A nanobody against a 2OG-Fe(II) oxygenase

A tyrosine, set between a proline and a tryptophan in a loop rich in aromatic rings, marked the site on the target, a 2OG-Fe(II) oxygenase from Pseudomonadota. The binder was a 113-residue nanobody. Every structure described here, and every gain, loss or tie, was computed rather than measured.

Target sequence: MPRADGGAPLSLDAERLAQADDDLLNLVVMNLFRPGTINLQKYFADSGAYPYWHCELHPSPEDQGESLHRVVLWTIYLNDKFREGETEFLYQRRKIVPKTGSLLIAPTAFTHTHRGNMPKGGDKYIATSWVLFRRRAAAG

Starting nanobody: QVQLQESGGGLVQAGGSLRLSCAASGNISISYGMGWYRQAPGKEREFVAAIERGGLTHYADSVKGRFTISRDNAKNTVYLQMNSLKPEDTAVYYCASGHGAYWGQGTQVTVSS

Numbering runs sequentially along each chain, without an antibody scheme. Edits always refer to the binder, and each mutant was built on and compared with the working design, the best one up to that point.

At the start, the binder's Phe47, Ala50, Glu52 and His58 surrounded target Tyr52. CDR3 lay along target Tyr43 to Tyr50, while framework Arg71 formed a salt bridge with target Glu62.

1. The first mutant, Ala50→Phe/Gly55→Arg/Leu56→Met, greatly weakened predicted binding. In CDR2, Ala50 had rested against target Tyr52, Gly55 had grazed target Pro61 and Glu62, and Leu56 had leaned on target His58. The mutant could not be placed reliably on the target. Added bulk may have crowded the interface, but no single edit could be blamed.

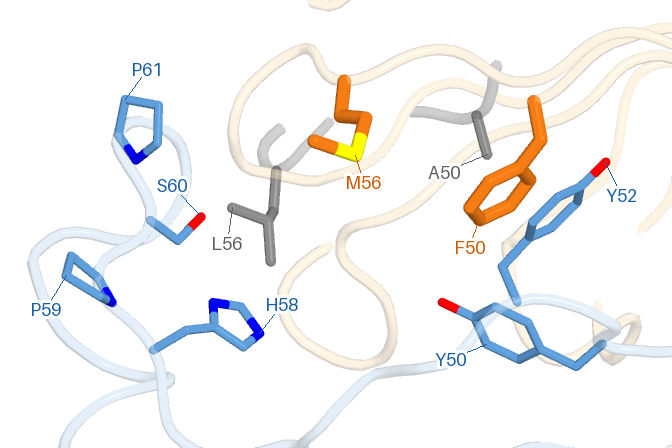
Ala50→Phe and Leu56→Met near target Tyr52 and His58, with old side chains gray, new ones orange and target residues blue. Each close-up shows one of several predicted models, with close polar atoms joined by dashes; the text counts only contacts that most of the models share.

2. With Ala101→Asn, the predicted affinity rose. This CDR3 alanine had only touched target Phe44. Asparagine kept that contact and hydrogen-bonded to the backbone of target Lys42 and Phe44, while binder Trp103 gained a hydrogen bond to target Ser47. An amide can both donate and accept hydrogen bonds, which probably suited the exposed backbone here. The mutant became the working design.

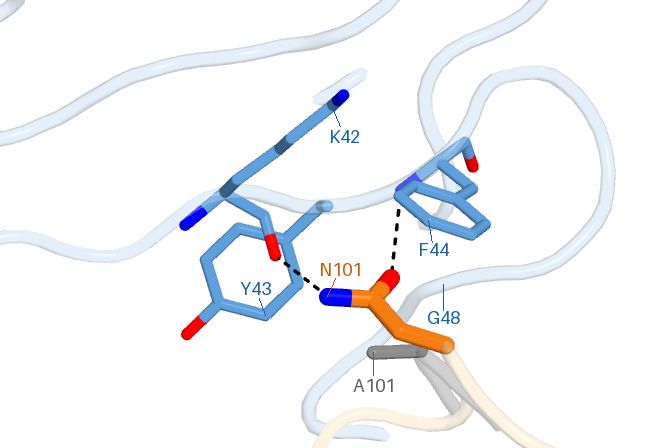
Ala101→Asn beside target Lys42, Tyr43 and Phe44.

3. The His58→Tyr mutant was predicted to bind about as well as the working design. The larger CDR2 ring still met target Tyr52 and also reached target His54, and binder Glu52 settled against target Tyr50. The extra contact brought no clear benefit, so histidine stayed.

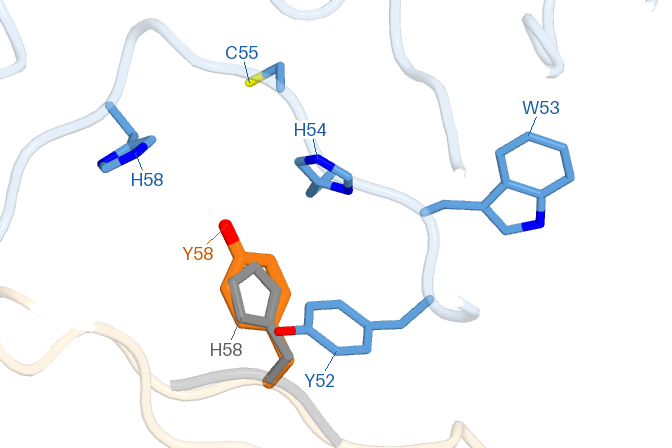
His58→Tyr among target Tyr52, His54 and Cys55.

4. Next came Glu52→Ile/Gly54→His/Leu56→Tyr, which sharply reduced modelled binding. No trustworthy complex emerged. Glu52 had hydrogen-bonded to target Tyr50 and Tyr52, Gly54 had made a backbone-to-backbone bond with target Glu62, and Leu56 had contacted target His58. Isoleucine cannot make the glutamate's side-chain bonds, though the other two CDR2 edits might also have contributed.

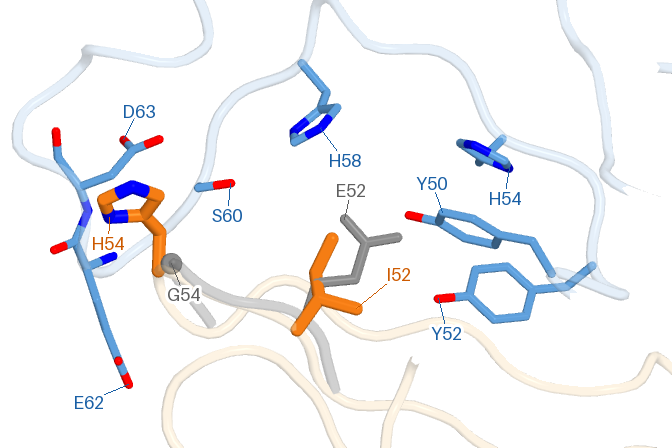
Gly54→His and Glu52→Ile near target Tyr50, Tyr52 and Glu62, with the mutant laid onto the earlier design's pose.

5. With Gly54→Asn/His58→Val/Asn101→Val, the expected affinity fell steeply. The binding orientation became uncertain. The edits replaced the glycine bonded to target Glu62, the ring against target Tyr52 and the amide that held the backbone of target Lys42 and Phe44. Valine offers neither a ring nor a polar group, but the three effects could not be separated.

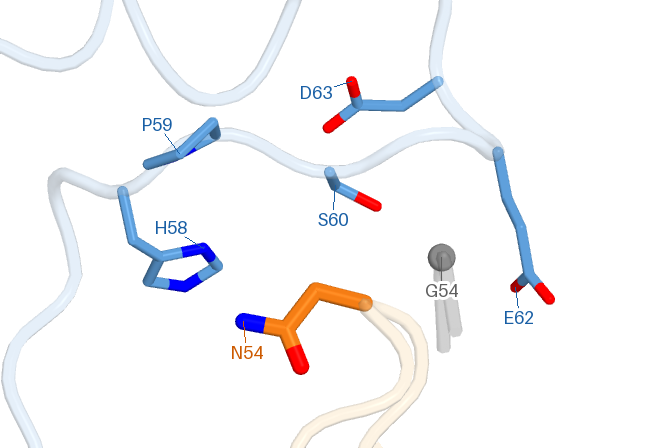
Gly54→Asn near target His58, Ser60 and Glu62.

6. The Glu52→Leu mutant was predicted to bind far worse. It had no dependable placement on the target. Leucine is roughly as large as glutamate but lacks the carboxylate that had bonded to target Tyr50 and Tyr52. This lone edit suggested that the two tyrosines needed a hydrogen-bond partner and that hydrophobic bulk was no substitute.

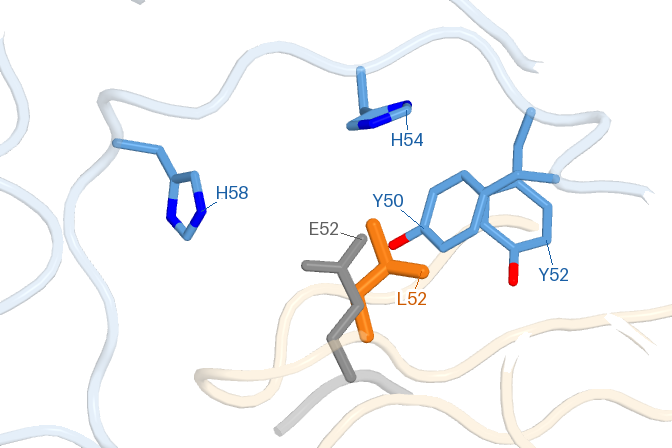
Glu52→Leu beside target Tyr50 and Tyr52.

7. Next was Leu56→Ala, which left computed binding essentially unchanged. Leucine had lain against target His58, whereas alanine only brushed the stretch from there to target Pro61. The leucine contact apparently contributed little. The working design kept Leu56.

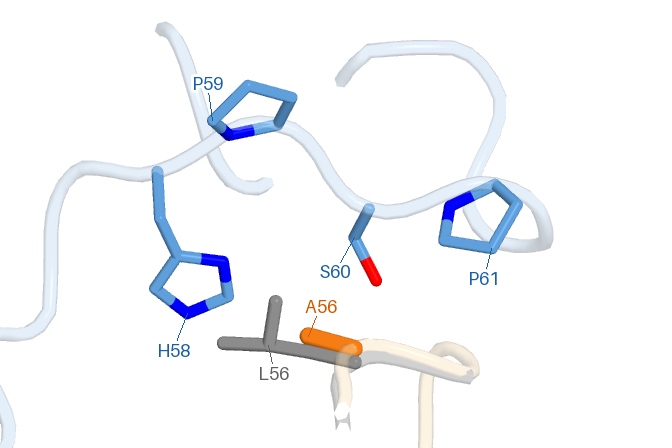
Leu56→Ala facing target His58, Pro59, Ser60 and Pro61.

8. With His99→Leu, the predicted affinity stayed about where it was. Leucine lost the histidine's contact with target Tyr50, but still met target Gln41 and Tyr43 and kept the backbone-to-backbone bond with target Ala49. This CDR3 position seemed not to require a ring. The edit was not carried forward.

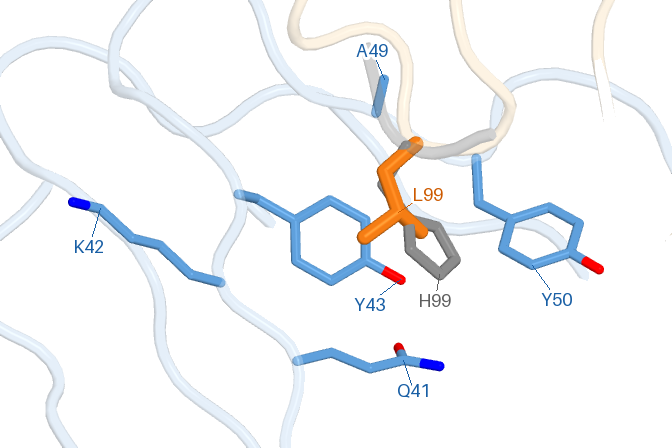
His99→Leu among target Gln41, Tyr43, Ala49 and Tyr50.

9. The Gly55→Leu mutant was expected to bind much more weakly. Glycine had made only glancing contact with target Pro61 and Glu62, yet leucine left the complex without a credible arrangement. Those faint contacts did not explain the loss. Glycine may have allowed a CDR2 turn that other residues strain to adopt, or there may have been no room for a large side chain.

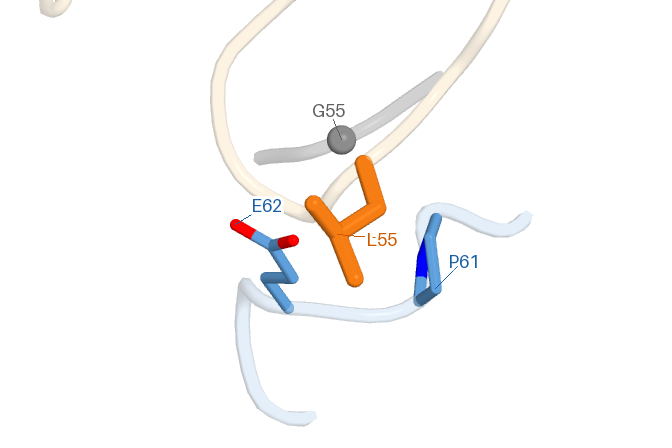
Gly55→Leu near target Pro61 and Glu62, with the mutant laid onto the earlier design's pose.

10. Then came Gly100→Thr, which greatly strengthened predicted binding. Threonine preserved this CDR3 glycine's backbone bond to target Ser47, added hydrogen bonds to the backbone of target Ser47 and Ala49, and nestled against target Pro51. Binder Asn101 also gained a backbone bond to target Ser47. A hydroxyl and a methyl on one short side chain appeared well matched to open backbone beside a proline ring. This mutant became the working design.

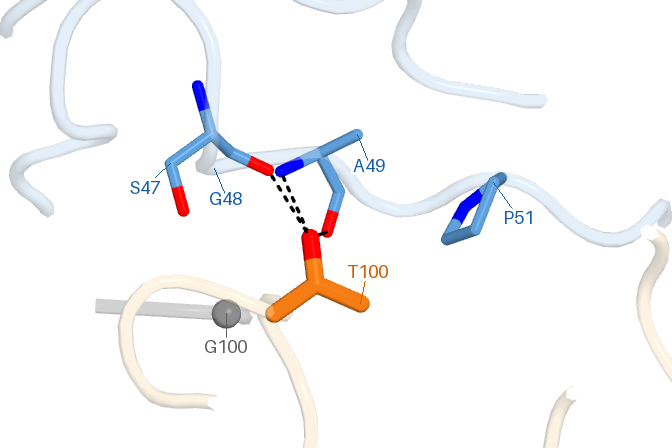
Gly100→Thr beside target Ser47, Gly48, Ala49 and Pro51.

11. With Gly55→Tyr/Asn101→Asp/Tyr102→Trp, the modelled affinity dropped sharply. No binding mode was well supported. Binder Asn101 and Tyr102 had both touched target Phe44, and aspartate, unlike asparagine, cannot donate a side-chain hydrogen bond to a backbone carbonyl. However, replacing Gly55 had been costly by itself in mutant 9, so neither CDR3 edit could be judged.

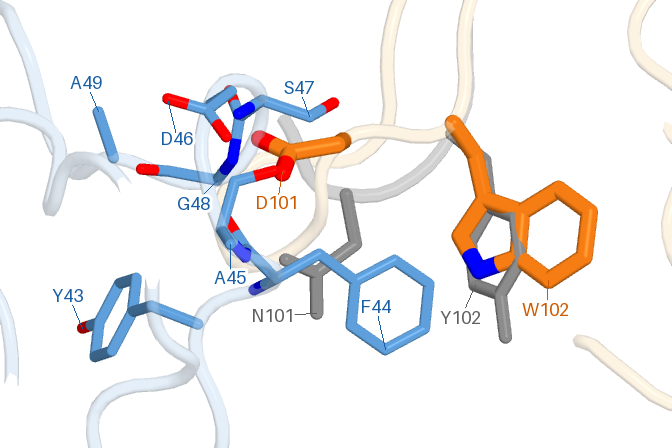
Asn101→Asp and Tyr102→Trp near target Phe44 and Ser47, with the mutant laid onto the earlier design's pose.

12. The Arg53→Pro/Leu56→Tyr/His58→Tyr mutant was predicted to bind better. Arg53 had only skimmed target Ser60, and proline made no lasting contact. Binder Tyr56 extended the leucine's contact with target His58 to Pro59 and Ser60. Binder Tyr58 kept the contacts with target Tyr52 and His54 and added a hydrogen bond to the backbone of target Cys55, while binder Glu52 drew against target Tyr50. Broader rings and a stiffer CDR2 may have worked together. His58→Tyr alone had been neutral in an earlier background, and no one edit could be credited. All three entered the working design.

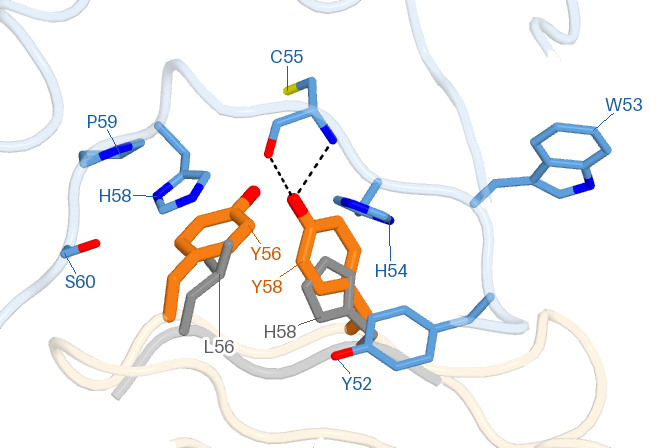
His58→Tyr and Leu56→Tyr along target Tyr52, His54, Cys55, His58, Pro59 and Ser60.

13. Next was Asn101→Leu, which severely weakened computed binding. Leucine still touched target Phe44, but the position lost its hydrogen bonds to target Lys42, Phe44 and Ser47. Binder Thr100 also lost its backbone bond to target Ser47, and binder Tyr102 came away from target Phe44. Together with mutant 2, this suggested that the amide both gripped the target and positioned its CDR3 neighbors.

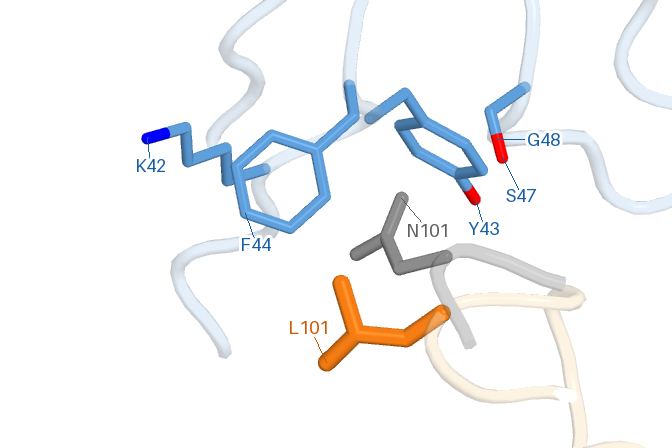
Asn101→Leu beside target Lys42, Phe44 and Ser47.

14. With Glu52→Trp/Tyr56→Ser/His99→Phe, the predicted affinity fell a long way. The mutant had no convincing fit to the target. The edits removed the carboxylate at target Tyr50 and Tyr52, the ring along target His58 to Ser60, and the imidazole by target Gln41 and Tyr43. Positions 56 and 99 had each tolerated a substitution before, making the loss of Glu52 the likeliest cause, though it was not isolated.

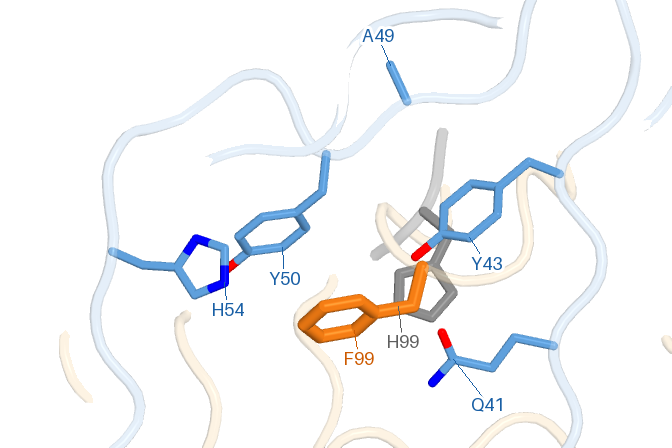
His99→Phe among target Gln41, Tyr43 and Tyr50.

15. The Glu52→Asn mutant was expected to bind far worse. Its position on the target could not be established. Asparagine is polar, but it is shorter than glutamate and uncharged. Since leucine had also fared badly, holding target Tyr50 and Tyr52 probably depended on glutamate's reach, its charge or both.

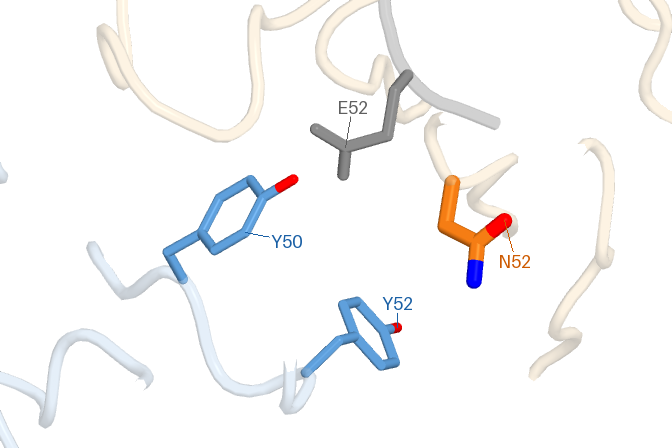
Glu52→Asn beside target Tyr50 and Tyr52.

16. Then came Gly54→Asn/His99→Asp/Asn101→Tyr, which greatly reduced predicted binding. The binder shifted on the target. Asn54 bonded to target His58 and touched Ser60, in place of the glycine's backbone bond to target Glu62. Asp99 lost the histidine's contacts and only grazed target Lys42 and Tyr43. Tyr101 leaned on target Lys42 without the amide's hydrogen bonds. Binder Arg45 and Phe47 gained contacts with target Ser47 and Pro51, respectively, but binder Tyr56 left target His58 and Pro59, and binder Tyr58 left target His54. The new contacts apparently could not replace the old network.

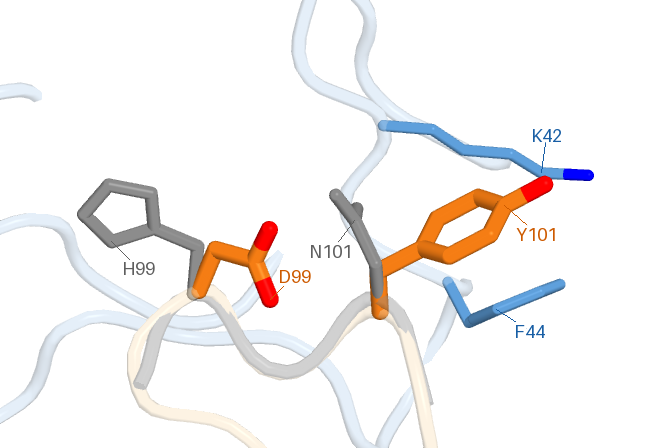
Asn101→Tyr and His99→Asp near target Lys42 and Phe44, with the old binder laid onto the new pose.

17. With Gly98→Phe, the computed affinity fell steeply. This CDR3 glycine had scarcely met target Ala49. Phenylalanine reached target Tyr52, and binder Phe47 and Asn101 gained contacts with target Pro51 and Gly48, respectively. However, binder Thr100 lost its hydrogen bonds to target Ser47 and Ala49. The ring probably displaced CDR3 from the target backbone, costing more than it added.

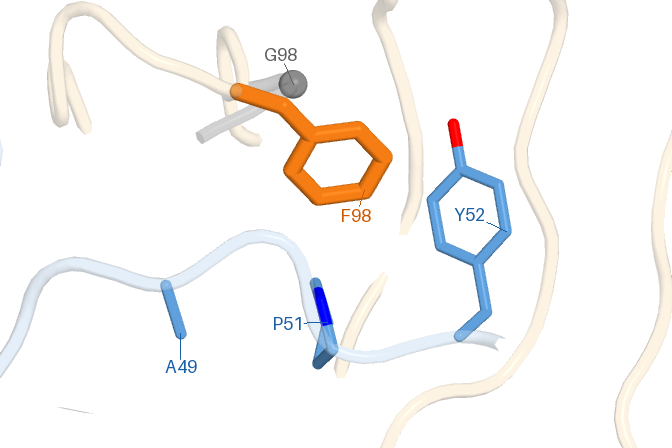
Gly98→Phe near target Ala49, Pro51 and Tyr52.

The best design was mutant 12, carrying Arg53→Pro/Leu56→Tyr/His58→Tyr/Gly100→Thr/Ala101→Asn relative to the start. Its interface was modelled with confidence, and it was predicted to bind far better than the starting nanobody.

Final nanobody: QVQLQESGGGLVQAGGSLRLSCAASGNISISYGMGWYRQAPGKEREFVAAIEPGGYTYYADSVKGRFTISRDNAKNTVYLQMNSLKPEDTAVYYCASGHTNYWGQGTQVTVSS

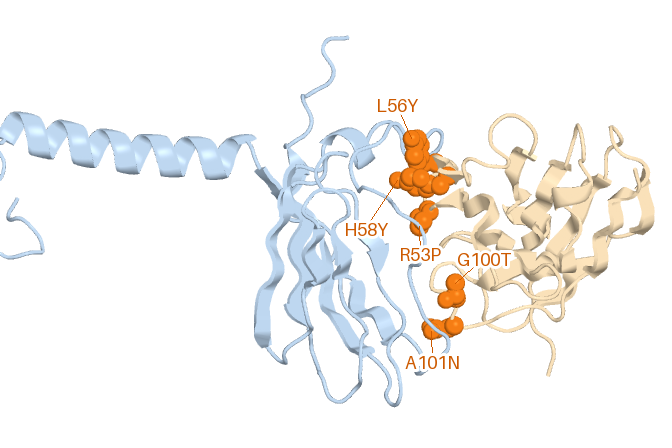
The whole final complex, with the target pale blue, the binder pale orange and side chains that differ from the start as orange spheres.

For this target, the predictions favored small polar CDR3 side chains that bond to exposed backbone: threonine at binder position 100 for target Ser47 and Ala49, and asparagine at 101 for target Lys42 and Phe44. In CDR2, they favored glutamate at 52 to hold target Tyr50 and Tyr52. Tyrosines at binder positions 56 and 58, covering much of target Tyr52 to Ser60, were favored as a set with Pro53.

Around these, binder Tyr37 covered target Pro51, binder Phe47 and Ala50 met target Tyr52, and binder Gly54 and Arg71 held target Glu62, although none was tested alone. Position 99 accepted histidine or leucine, and 56 tolerated alanine. The predictions argued against replacing Glu52, putting a hydrophobic side chain in place of Asn101, or adding bulk at Gly55 or Gly98, where glycine mattered despite making little contact.